The target was the small subunit of acetolactate synthase from a Chloroflexota bacterium, possibly just one domain of it. Its site combined a helical face, short stretches of strand and the neighbouring loops, and the binder was a nanobody.

Target sequence: MKVSRNGSRQTIAALVEDRPGVLTRVASLFRRRGYNIESLAVGTTDEQGVSRMTIVVEGTSEVGDQVAKQLDKLIDVINAAVLDSTESIDRELALIKVVARPDQRREILDVAEIFRASVVDLSVSSLIIQITAANETIEALTDNLRPYGILEMVRTGAIALVRGEDTTQVVEFEDDELRRFHMGSGRIPTGQLPHLSD

Starting nanobody: EVQLVESGGGLVQAGGSLRLSCAASGFTFSDNVMYWYRQAPGKEREWVAAIESDGDTEYADSVKGRFTISRDNSKNTVYLQMNSLKPEDTAVYYCNVVIVDDYGIGTDYWGQGTQVTVSS

The predicted pose of the binder on its target:
Amino acid sequence: MKVSRNGSRQTIAALVEDRPGVLTRVASLFRRRGYNIESLAVGTTDEQGVSRMTIVVEGTSEVGDQVAKQLDKLIDVINAAVLDSTESIDRELALIKVVARPDQRREILDVAEIFRASVVDLSVSSLIIQITAANETIEALTDNLRPYGILEMVRTGAIALVRGEDTTQVVEFEDDELRRFHMGSGRIPTGQLPHLSD
Amino acid sequence: EVQLVESGGGLVQAGGSLRLSCAASGFTFSDNVMYWYRQAPGKEREWVAAIESDGDTEYADSVKGRFTISRDNSKNTVYLQMNSLKPEDTAVYYCNVVIVDDYGIGTDYWGQGTQVTVSS
């Protein structure tokens, strides 16, 4: 059983083939099922032709399991797994442009230092602060900056990996109970995964 | 090393004018916002004016219309033209820059200050 913060955020990782339209099919699935996406990040992996999606949805662990199962049925998806927040590392980059009156500038610089954020732009009455951190830390920084006035904010969406030696690749996939399994390195077959018996 | 050296302060009658200068070295002057602050006896240091690298300016309400900040990037110098001076403008005036290092840490640098005294 996996427990995220208050059970409200579920992180799913999916390995997908690099084909036009994969994002559209994922988005259509989420639309049809009514899943509430908080973020989606897509990037290439060390394997040619394979990309990784990190998807954060609102919901219980049961919603997360459903999302992973439904994603895994898509033709472009090699595997999909829920990442337990206690057994994974997540990071997101955010840029926050904040009002920084010259008489308040030092306070804001001090807040940035406390959060180990970087100042990447300084203007007469504004600052841009960069942070790469877990969601909770970005939210805390944002809350501390809100009294000054947030002019705009942009976020990449979280990316995540499971801790330790395990990977998010699935060795064998069972229809009714999603289990992590691991395929070796190399080309990932389209559309079909073998079973790992219990 | 970052250095800021103010000059041009002095004693002036109310209604008079002074021009302050700040010579800067040790950083890329043309890339940085330059600031003037002042500190009257017994008071906290307060912001007066700022000038962006592209020349855009901002002023504290108490000095708008009377003070003009400018810069000469070829001389690494920022100026503060102070007109219609009032006794309330009496203070030590400081030049300031915040330099952001490669790690994104902003450090304030200050000059030694120049005294401006406005007599009534």

The structures and effects on binding described here came from prediction rather than experiment, and are at best plausible estimates. Residues are numbered sequentially along each chain, not by an antibody convention. Every mutation was made in the nanobody, on the running best of the moment.

The CDR3 mutation G104→L ranked worse than the starting design. The glycine had formed a backbone-to-backbone hydrogen bond with target V119, and the variant had no reliable bound structure. Glycine can adopt conformations that other residues cannot, which this pairing may have required.

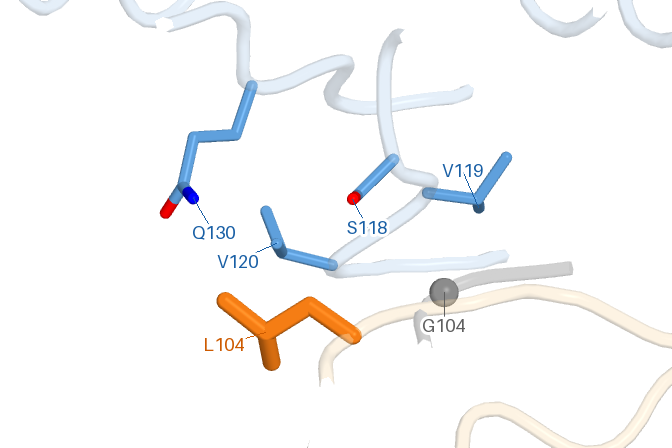
G104→L near target S118, V119, V120 and Q130, with the old side chain gray, the new one orange and target residues blue. Only one of the repeated predictions is pictured each time, with dashes for its possible hydrogen bonds; the text follows the consensus of the predictions, so the two can differ.

In CDR2, E52→I was predicted to be harmful. The glutamate had rested against target S123 and V124 and hydrogen-bonded to the V124 backbone. Isoleucine has no polar group to offer in its place, and the complex could not be modelled with confidence.

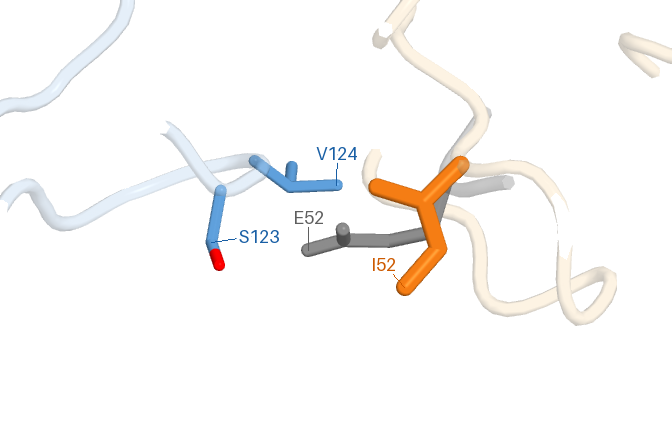
E52→I beside target S123 and V124.

E52→L also ranked worse, again without a dependable binding geometry. Since two differently branched hydrocarbons fared alike, the likelier cause was the loss of glutamate's polar contact with the target backbone.

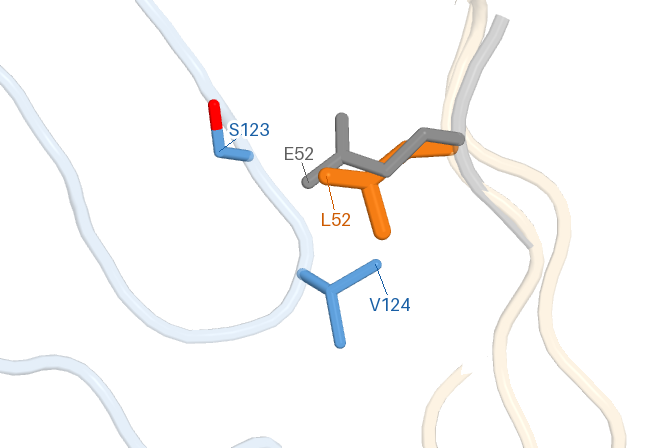
E52→L, superimposed on the earlier design's pose, with target S123 and V124.

Together, V98→D and G104→K in CDR3 ranked worse. The valine had lain against target R105, L109 and L122, a largely nonpolar setting for an aspartate, while lysine displaced the glycine paired with target V119. No trustworthy structure emerged, and either mutation could have been responsible.

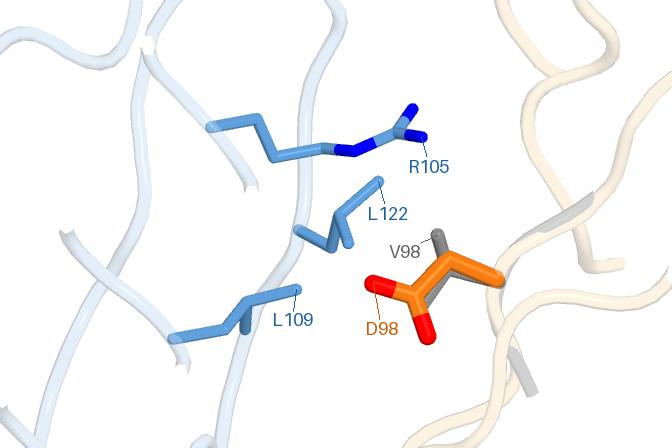
V98→D, overlaid on the earlier design's pose, with target R105, L109 and L122.

V100→I, also in CDR3, ranked better and became the running best. Both side chains packed against target V119. Isoleucine keeps valine's branched shape and adds one carbon, so it probably filled the same hydrophobic contact more completely.

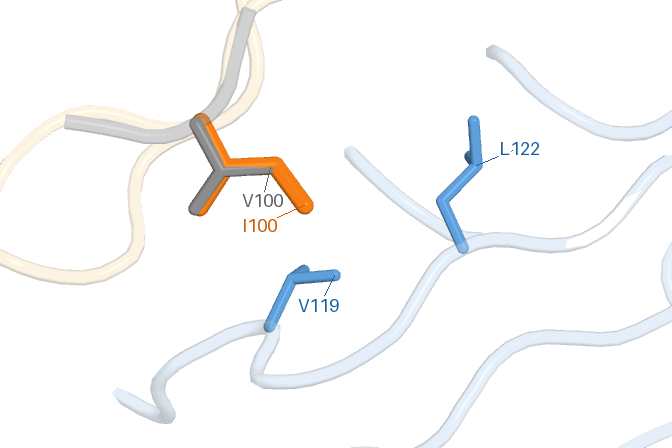
V100→I next to target V119 and L122.

The CDR3 mutation N96→E was predicted to be very harmful. Asparagine had hydrogen-bonded to target R105, and although glutamate might seem a natural partner for arginine, the variant could not be placed reliably on the target. A longer, charged side chain may have been hard to accommodate here.

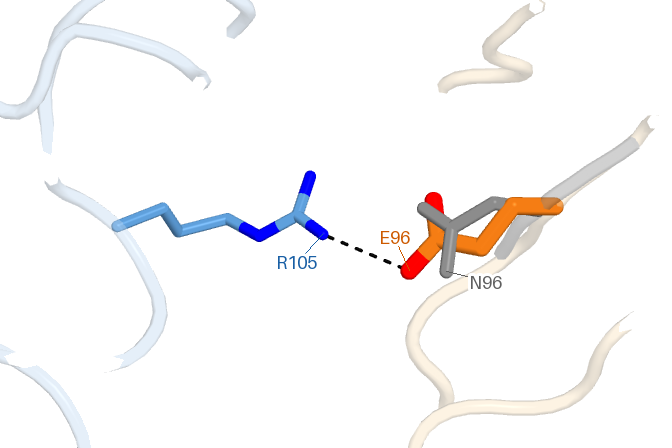
N96→E near target R105.

Combining E58→L in CDR2 with Y103→G in CDR3 was predicted to be helpful, and both were carried forward. Leucine kept glutamate's contact with target V124 and also reached target P102, both good partners for a nonpolar side chain. Glycine preserved the backbone hydrogen bond to target S118, which evidently needed no tyrosine ring. Nanobody V98 also regained contact with target L109. This variant alone could not apportion the credit.

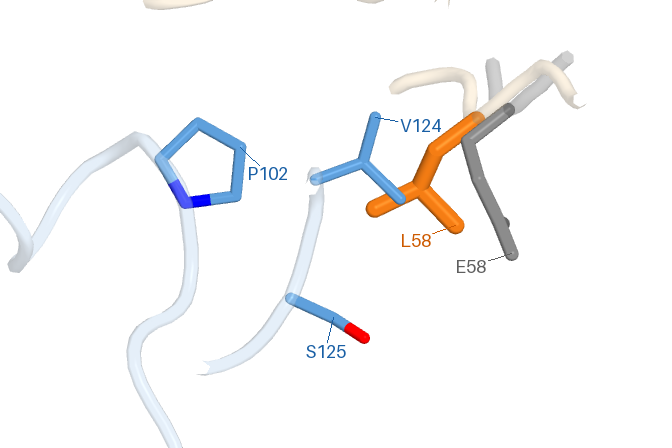
E58→L with target P102, V124 and S125.

Y35→T in CDR1 ranked better and joined the running best. Tyrosine had packed against target P102 and R105 and hydrogen-bonded to the arginine; threonine kept the proline contact and the hydrogen bond. Nanobody framework residue W47 gained contact with target D103, while nanobody Y37 and N96 lost their hydrogen bonds to target R105, and V98 its packing there. The smaller residue may have let the surfaces settle together more comfortably, though the contacts alone did not explain the gain.

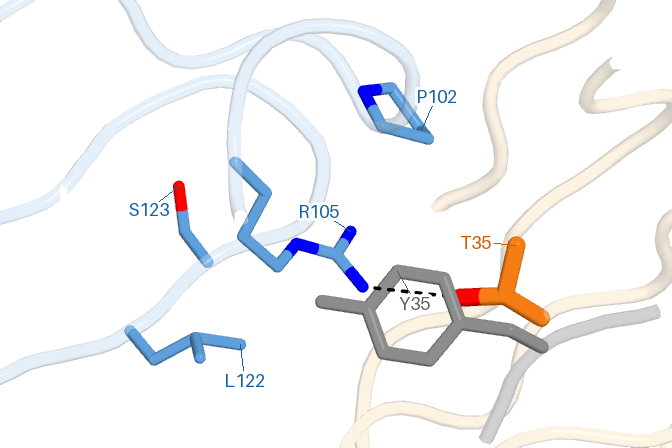
Y35→T among target P102, R105, L122 and S123.

Reverting the CDR2 leucine with L58→E ranked worse. In the running best, leucine touched target P102, V124 and S125, whereas glutamate reached only V124. This isolated the leucine's contribution and suggested that the patch preferred a nonpolar cover.

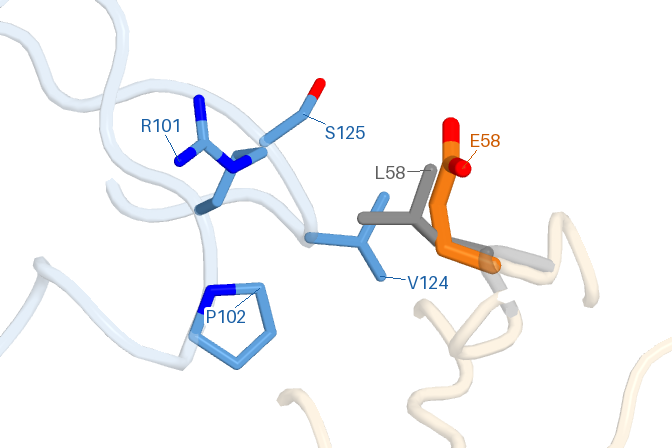
L58→E near target R101, P102, V124 and S125.

The neutral alternative, L58→N, was likewise predicted to be harmful. Contact again shrank to target V124, and the return of hydrogen bonds from nanobody Y37 and N96 to target R105 did not compensate. Charge alone was therefore unlikely to explain glutamate's poorer showing, since neither polar residue matched leucine's packing.

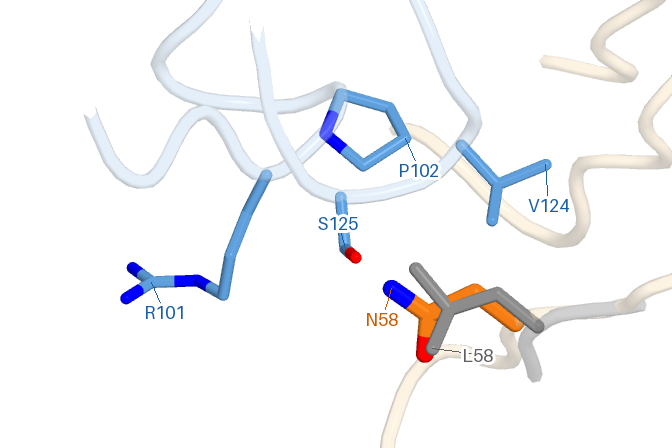
L58→N near target R101, P102, V124 and S125.

A variant with A50→V in CDR2 and G106→Q in CDR3 ranked far worse. Alanine had packed against target V124, and the glycine backbone had hydrogen-bonded to target R106. Both mutations added bulk at close contacts, but with no convincing model of the complex, their effects could not be separated.

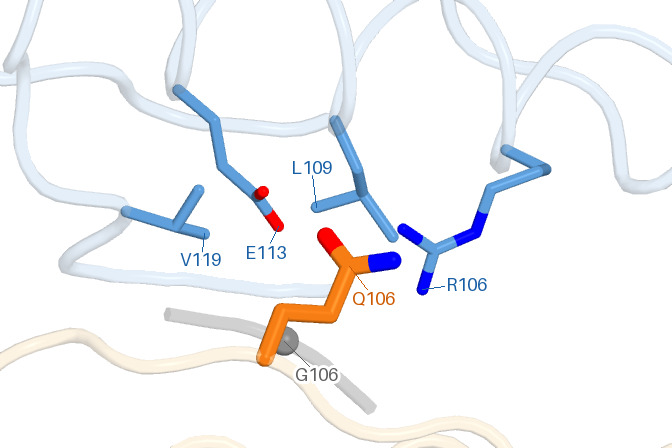
G106→Q, laid over the earlier design's pose, with target R106, L109, E113 and V119.

I100→W in CDR3 was predicted to be very harmful. Isoleucine had fitted against target V119, whereas the tryptophan variant found no well-defined position on the target. A broad, rigid ring was presumably too large for a contact that suited a compact aliphatic group.

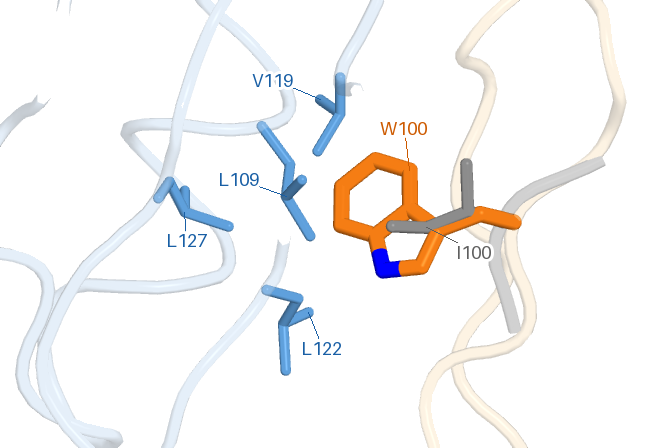
I100→W, superimposed on the earlier design's pose, with target L109, V119, L122 and L127.

The CDR2 pair I51→H and D56→S ranked about the same as the running best and was not kept. Both positions only grazed target V124, before and after. Nanobody E52 gained a hydrogen bond to target S123 but stopped packing against V124, apparently an even trade.

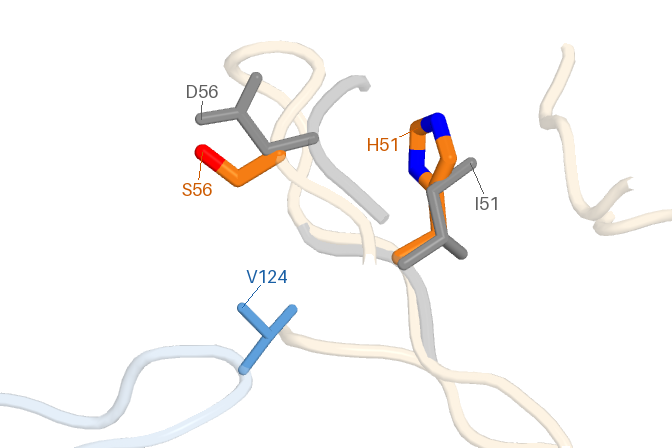
I51→H and D56→S near target V124.

N96→Y with I105→H, both in CDR3, ranked worse. Nanobody position 96 hardly met target R105 with either side chain. The isoleucine had packed against target E113, whereas histidine made no lasting contact with the target. That loss was a plausible cause, although the bulk of the tyrosine could also have mattered.

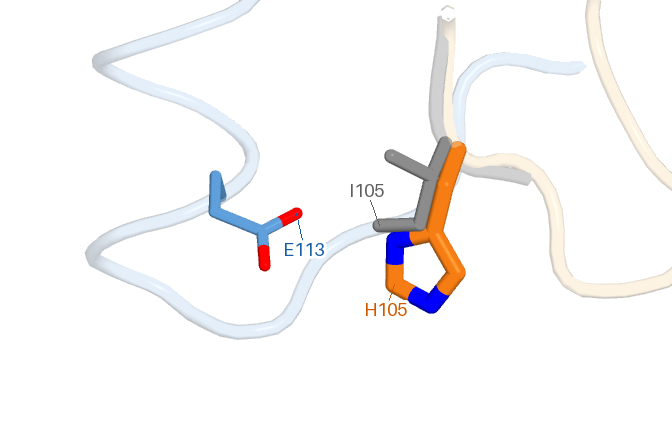
I105→H beside target E113.

I100→R in CDR3 ranked far worse. Arginine still touched target V119, and added both packing against target V120 and a hydrogen bond to its backbone. Nanobody Y37 and N96 bonded to target R105 again and nanobody I105 reached target L109, but nanobody G106 lost its backbone bond to target R106. The added contacts brought no net benefit, perhaps because a long, charged residue suited this hydrophobic spot poorly and shifted the loop.

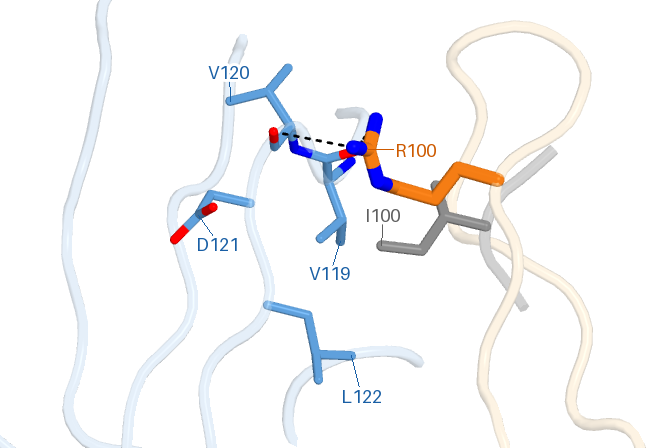
I100→R with target V119, V120, D121 and L122.

T107→W in CDR3 was predicted to be harmless but no improvement, and threonine stayed. Each residue merely brushed target R106, so the large ring probably had room at the margin of the interface without finding anything useful to cover.

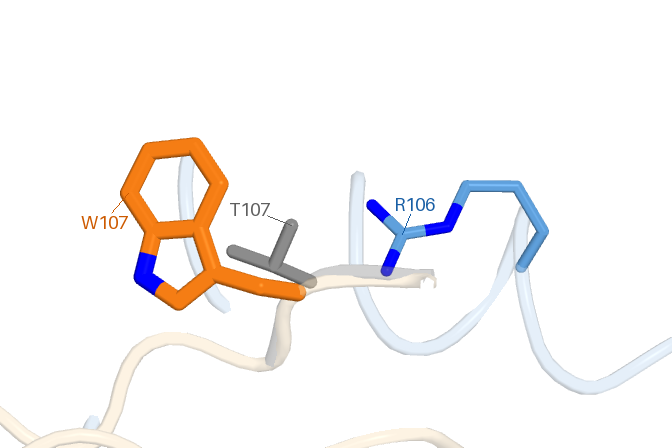
T107→W near target R106.

On its own, the CDR2 mutation A50→M was predicted to be very harmful. Methionine kept alanine's contact with target V124 and extended to target P102, and nanobody N96 regained its bond to target R105. However, nanobody V33 in CDR1 lost contact with target V124. The larger side chain probably crowded a snug fit, a reading consistent with the earlier variant carrying valine here.

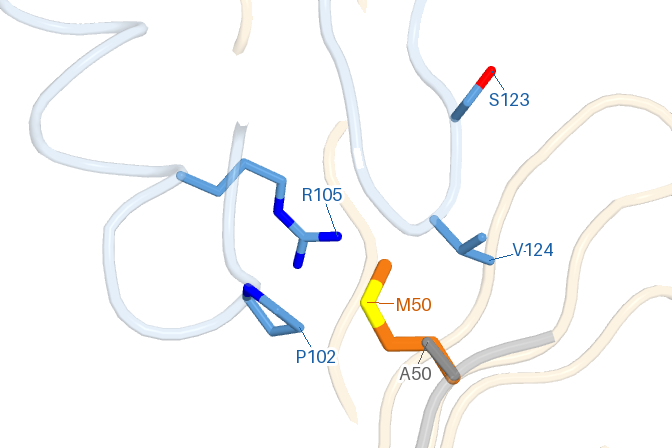
A50→M among target P102, R105, S123 and V124.

The best design overall carried Y35→T, E58→L, V100→I and Y103→G. It ranked far better than the starting nanobody, and its interface was predicted with moderate confidence.

Final nanobody: EVQLVESGGGLVQAGGSLRLSCAASGFTFSDNVMTWYRQAPGKEREWVAAIESDGDTLYADSVKGRFTISRDNSKNTVYLQMNSLKPEDTAVYYCNVVIIDDGGIGTDYWGQGTQVTVSS

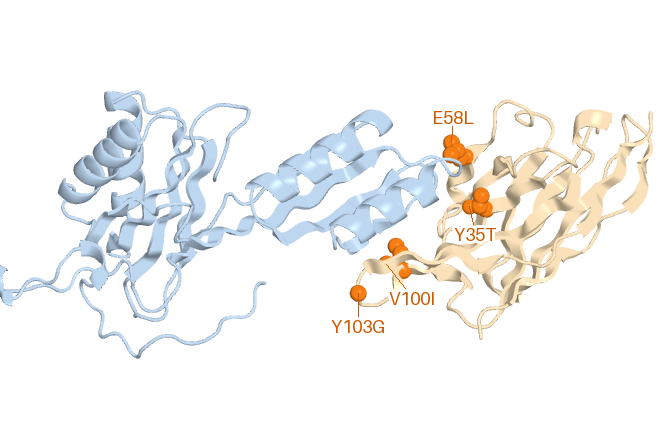
The final complex, with the target pale blue, the nanobody pale orange and the side chains that differ from the start as orange spheres.

The predictions favored a binder that covered the target's P102 and L122 to S125 with closely fitted side chains. On the nanobody, that meant V33, a small alanine at 50, a nonpolar leucine at 58 and threonine rather than tyrosine at 35, with framework W47 and Y37 supplying packing and a hydrogen bond at target P102. Nanobody E52 provided a polar partner for the target V124 backbone that neither isoleucine nor leucine could replace.

In CDR3, the favored arrangement set aliphatic V98, I100 and I105 against target L122, V119 and E113, respectively. Nanobody glycines 103, 104 and 106 made backbone hydrogen bonds to target S118, V119 and R106, and nanobody D108 formed a salt bridge with that arginine. Changes tried at nanobody positions 51, 56 and 107 mattered little. The predictions argued against enlarging nanobody residues 50 or 104, placing tryptophan or arginine at 100, making 58 polar or putting glutamate at 96. Extra hydrogen bonds to target R105 did not rescue variants that had lost contacts elsewhere.